Ranking minibinder variants against a bacterial DUF4139 protein

The target is a bacterial DUF4139 domain-containing protein.

Target sequence: MREIVILIPDIDVEQNVEIDVRINGRKKTLKYRVELINWEGNDKQDRVTVLKHKINDYDKGWELVEIGAPSDHEIPLMFRKKSTTE

Starting binder: SNNFRVYVKPTPNGAYVYPLYGDDEASEEERAAAERRLREIAAERGFTRFMLLRIRIDDDDIEEILVSERLSAQ

This is the structural model for those sequences.
């Protein structure tokens, strides 16, 4: 069994991330998308609304897998591409 | 021997991979050490926006078992 920890630097506002893992001739591609939602100009109630709308209206081909730690400037959301054969 | 490769796209500075090998699941101490080392690299290189991921590979298959971490900001 193996686990790997990966650091991906230089994440932008809307960052697509593909991870190809190959072991013993087998390949799997993992697709993530990171959204950095700027909410610097929003008060607390507006931030909740902005977050809800972004999540609820997001492309249905992607599933939310992580809400990152918020800051005064932004909140990260991480989505994973849904499998076509589930 | 195993042929193990990881490619991450797009990454202008590449990706940094810390493998955790063993007969059993990695311990929390091993996971914390890997994360700490990668955060040290981020600090040394001046990365201010990055993502940490943990991926578990079981036997000869590739499974995503762990997804995380928060983005770090400086």
């Amino acid at each position: 069994m193996r686990e790997i920890v990966i650091l991906i630097p230089d994440i932008d506002v809307e960052q697509n991330v593909e991870i190809d893992v190959r072991i013993n001739g087998r390949k799997k591609t993992l697709k993530y998308r990171v959204e950095l939602i700027n909410w610097e100009g929003n008060d607390k109630q507006d931030r909740v609304t902005v977050l809800k709308h972004k999540i609820n209206d997001y492309d249905k081909g992607w599933e939310l897998v992580e809400i990152g730690a918020p800051s005064d400037h932004e909140i990260p959301l991480m989505f994973r591409k849904k499998s076509t054969t589930e | 021997s195993n042929n193990f490769r990881v490619y991450v796209k797009p990454t202008p500075n590449g990706a940094y991979v810390y493998p955790l090998y063993g007969d059993d699941e990695a311990s929390e101490e091993e996971r914390a050490a890997a994360e700490r080392r990668l955060r040290e690299i981020a600090a040394e290189r001046g990365f201010t926006r990055f993502m940490l991921l943990r991926i578990r590979i079981d036997d000869d298959d590739i499974e995503e078992i762990l997804v995380s971490e928060r983005l770090s900001a400086q």

Every structure and binding effect described here is computed, not measured.

Round 1 tries F4W/A26V. Versus the starting binder, our template, the pair is predicted to bind about equally well. In strand 1, tryptophan covers target R2, I4 and I23 just as phenylalanine does, while valine at loop position 26 makes firmer contact with target E3. The extra bulk seems to offer little, and neither replacement is kept.

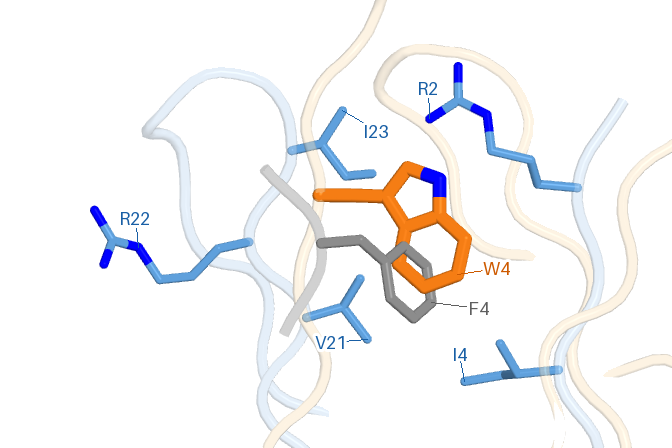
F4W with target R2, I4 and I23, showing the old side chain in gray, the new in orange and target residues in blue. These views use one predicted model apiece and draw its polar contacts as dashes; a bond that most other predictions lack is treated as absent in the text.

After S68L in round 2, predicted affinity is about the same. Serine in strand 4 only grazes target E66 and M78, and leucine finds no lasting partner for its nonpolar surface. The template stands.

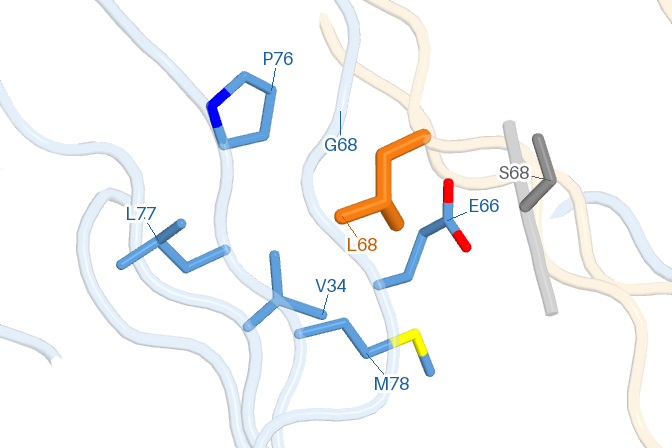
S68L near target E66, P76 and M78, with the old binder overlaid on the new pose.

Round 3 combines A26L/R49M/D60L, and the expected effect on affinity is strongly detrimental. In the template, A26 skims target E3, R49 in strand 3 forms a salt bridge with target E74, and D60 hydrogen-bonds to target R26. Losing those charges may matter, but the variant cannot be placed reliably on the target, so its contacts are unknown. It is dropped.

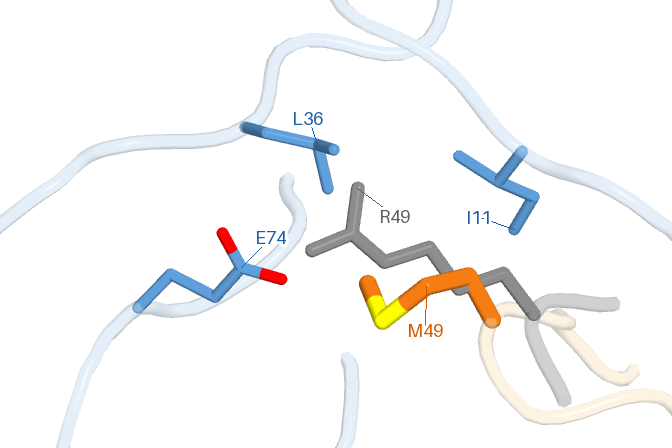
R49M with target I11, L36 and E74.

Taken alone, I62D in round 4 may well bind as tightly as the template, the prediction suggests. Isoleucine in strand 4 rests against target V21, I23 and K28, whereas aspartate holds no steady contact. That packing appears dispensable here, though the template keeps I62.

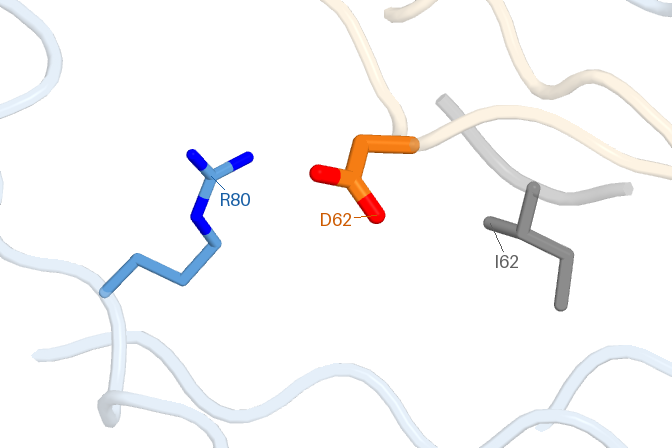
I62D near target R80, with the old binder overlaid.

Round 5 tries Y18A/Y21F/I57F, predicted to bind about as well as the template. In strand 2, alanine preserves the backbone hydrogen bond to target V5, which needs no ring, and position 21 stays marginal. In strand 3, F57 keeps contact with target I23 and also leans on target R2. None is carried forward.

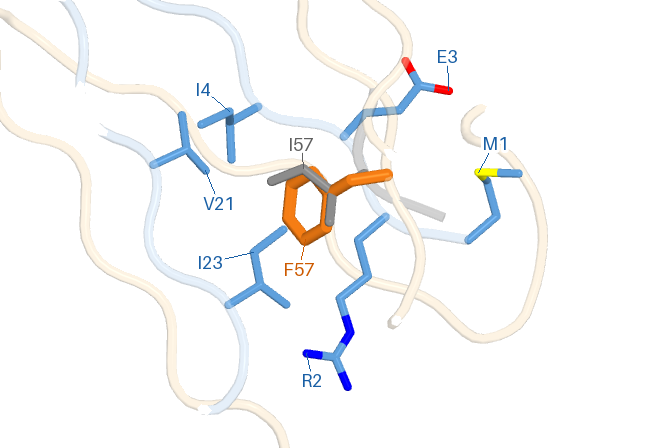
I57F with target R2, I4 and I23.

After N3D/L20I/E63P in round 6, predicted affinity is higher, and this variant becomes the template. Positions 3 and 20 retain their backbone bonds to target N24 and E3. The clearest change is in strand 4, where glutamate has no steady partner but proline meets target Y32, V65 and M78. A compact nonpolar ring plausibly suits that patch, although this round cannot assign credit.

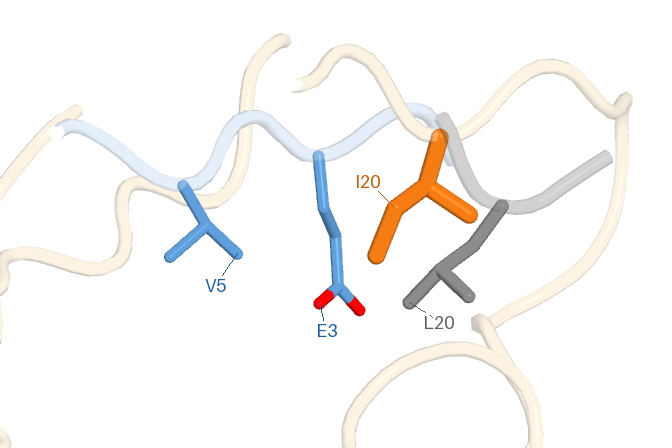
L20I with target E3 and V5.

Round 7 tests F4V, and the predicted effect on affinity is detrimental. Phenylalanine spans target R2, I4, V21 and I23, while valine reaches only target M1 and I23. Both are hydrophobic, so size is the likely issue, consistent with the tolerance for tryptophan. F4 stays.

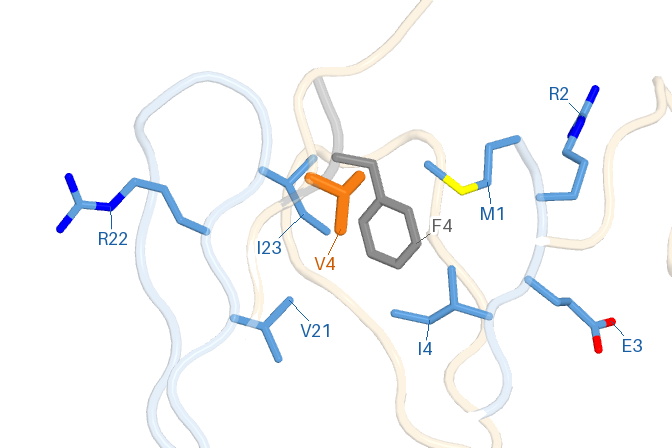
F4V with target M1, I4, V21 and I23.

Taken together, L53P/R70P in round 8 are expected to bind far less tightly than the template. P53 still contacts target I6, I8 and M78, but P70 loses arginine's salt bridge to target E74 and its contact with target H73. Proline also lacks an amide hydrogen and may strain strands 3 and 4. Either replacement could be responsible, and both are discarded.

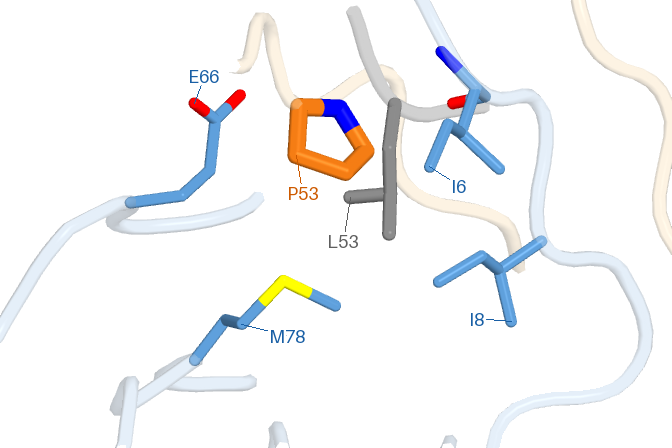
L53P with target I6, I8 and M78.

Round 9 tries K9V/D24F/E25I, all in loops. Versus the template, it is predicted to bind far worse. Valine loses lysine's salt bridge and backbone bond to target E18. F24 now meets target R2 and I4, and I25 trades a like-charge encounter with target E3 for packing and a backbone bond. However, the binder shifts and Y16 leaves target L7, apparently outweighing those gains. The template stands.

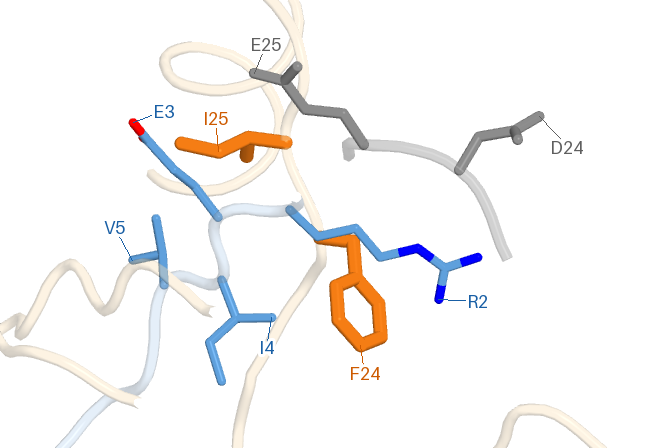
E25I and D24F with target R2, E3, I4 and V5, with the old binder overlaid.

After R5L/P63W in round 10, computed affinity is lower. Position 5 in strand 1 loses its backbone bond to target R22. Tryptophan contacts target V21, I23 and L30 instead of proline's patch, and the binder moves. Its bulk may not fit the original arrangement, but the two effects cannot be separated. Neither is kept.

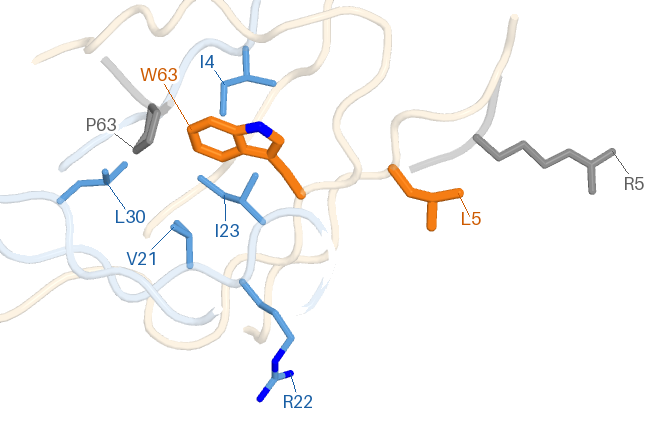
P63W and R5L with target V21, R22, I23 and L30, with the old binder overlaid.

Round 11 pairs K9H/M51E, with a detrimental predicted effect on affinity. Histidine keeps the backbone bond to target E18 but loses the salt bridge. In strand 3, methionine touches target I11, V34 and P76, and glutamate retains only I11 of these. Weaker charge pairing and a carboxylate in nonpolar surroundings are both plausible costs. The pair is dropped.

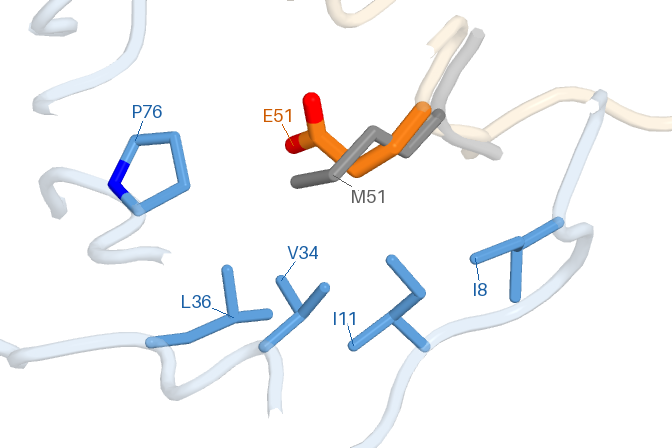
M51E with target I11, V34 and P76.

The Y7V/M51V variant of round 12 may well bind as tightly as the template, by prediction, and is not adopted. Both positions keep their backbone bonds, to target D20 and I8 respectively. V51 loses target V34 and P76 just as glutamate does, so those losses alone probably do not explain round 11.

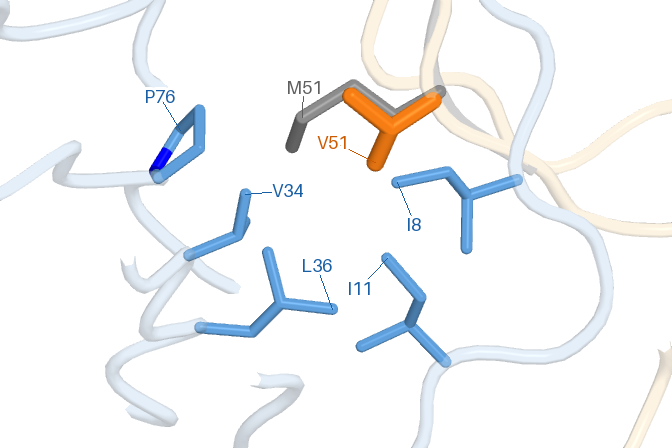
M51V with target I11, V34 and P76.

Round 13 repeats S68L. Versus the current template, it is predicted to bind better and is carried forward. Serine only brushes target E74 and P76, whereas leucine settles against both. Compare round 2, where leucine finds no partner: the replacements of round 6 seem to position strand 4 so that a larger side chain becomes useful.

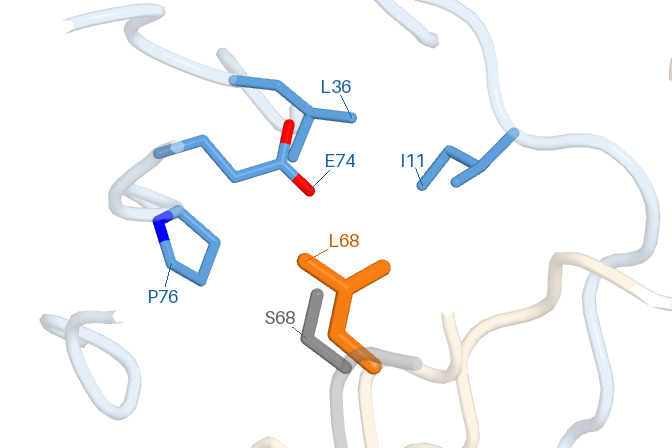
S68L with target I11, L36, E74 and P76.

After I20L in round 14, predicted affinity is about the same, and I20 stays. Either isomer lies against target E3 and bonds to its backbone from strand 2. This reversal suggests that position 20 contributes little to the gain in round 6.

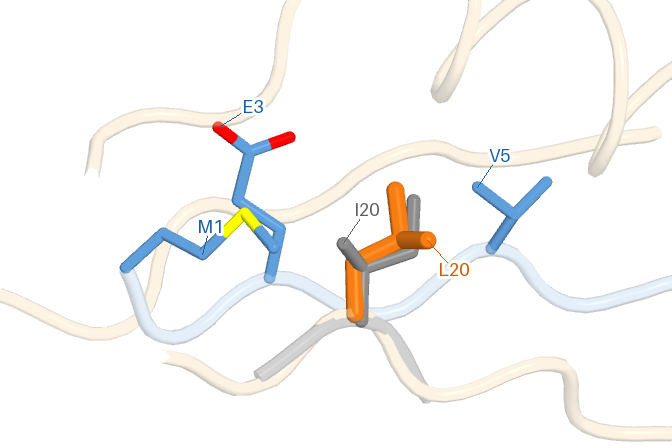
I20L with target M1, E3 and V5.

Round 15 tries Y16Q/E25D, and the expected effect on affinity is strongly detrimental. Tyrosine in strand 2 bonds to the backbone of target L7 and covers target L7 and P9, which glutamine merely skims. Position 25 gives up only a faint contact with target M1. The binder shifts, and losing the aromatic ring is the likelier cause, though it is not isolated. Both are discarded.

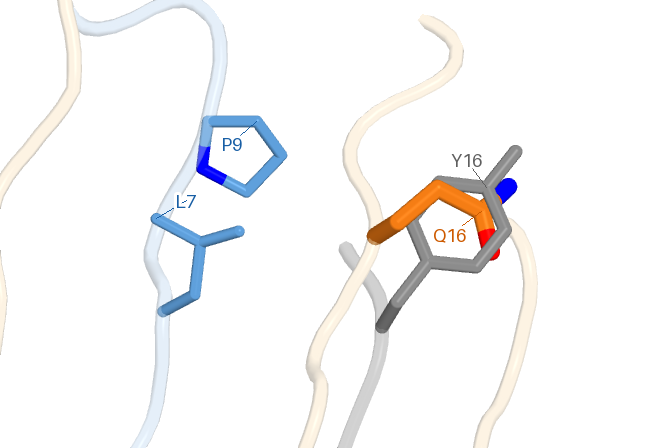
Y16Q with target L7 and P9.

Taken alone, I65P in round 16 is predicted to bind less tightly than the template. Isoleucine in strand 4 lies against target E66, P76 and M78, with a backbone hydrogen bond to that glutamate. Proline exchanges all this for contact with target Y32, probably because its ring restricts the backbone. I65 stays.

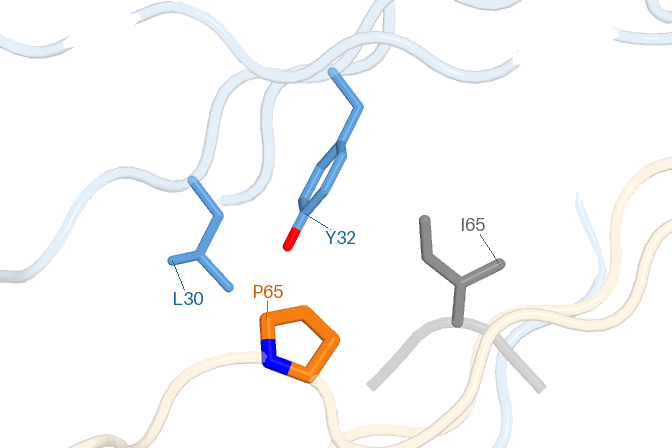
I65P with target L30 and Y32, with the old binder overlaid.

Round 17 tests S1Y. Versus the template, it is predicted to bind far worse. The terminal serine hydrogen-bonds to target N24, but tyrosine makes no lasting contact. The binder shifts, and F4 loses target I4 and V21. A small polar residue may help hold this end in place, and S1 stays.

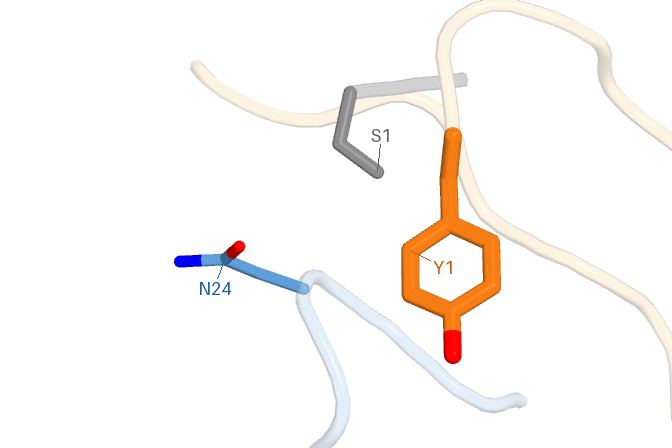
S1Y with target N24.

After F4Q/E64Y in round 18, predicted affinity is far lower. Glutamine gives up phenylalanine's nonpolar packing and only grazes target M1, R22 and I23. Position 64 in strand 4 scarcely reaches target E66 with either residue. Together with round 7, this points toward position 4 without proving it. The template stands.

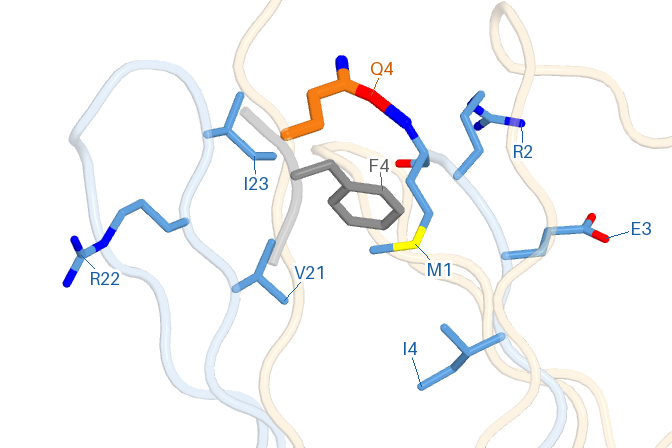
F4Q with target M1, I4, V21, R22 and I23.

Round 19 tries D3N/F47A. The predicted effect on affinity is beneficial, and both loop replacements are kept. Asparagine preserves the backbone pairing with target N24, while alanine retains target P9 but loses target L7. Elsewhere, binder D61 gains a salt bridge to target R26, and binder V17 and I57 meet target I6 and I23. Contacts at the replaced positions do not explain the gain.

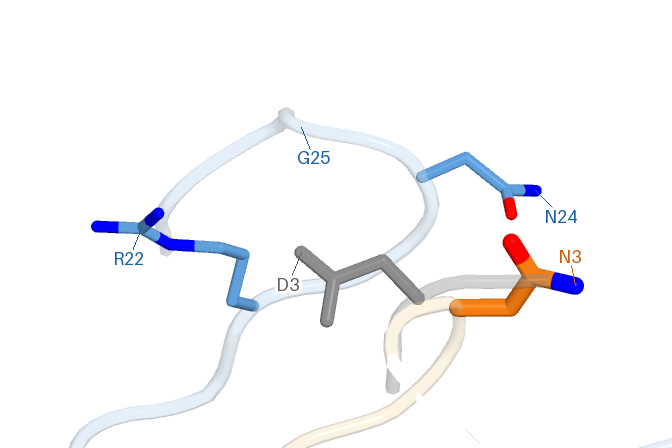
D3N with target R22, N24 and G25.

The best design overall carries L20I/F47A/E63P/S68L and is predicted to bind far better than the start.

Final binder: SNNFRVYVKPTPNGAYVYPIYGDDEASEEERAAAERRLREIAAERGATRFMLLRIRIDDDDIPEILVLERLSAQ

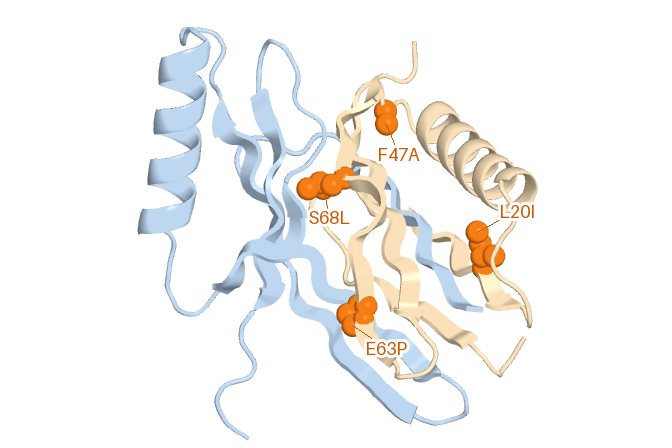
The final complex, with the target pale blue, the binder pale orange and side chains that differ from the start as orange spheres.

The predictions favor a binder that pairs backbone to backbone with this target: strand 1 and its flanking loops along target E18 to N24, and strands 2 and 3 along target M1 to D10. On that framework they favor a large aromatic at binder position 4, against target I4, V21 and I23, and probably another at 16, beside target L7 and P9. Nonpolar residues suit binder positions 51, 63, 65 and 68, although leucine at 68 helps only in a suitable background. Binder S1 is best kept small and polar, and binder K9, R49 and R70 probably positive, near target E18 and E74, though evidence for those charges comes from combined replacements.

The predictions disfavor a small or polar residue at binder position 4, tyrosine at 1 and proline at 65. With less certainty, they also argue against an acid at 51, tryptophan at 63, and prolines at 53 and 70 together.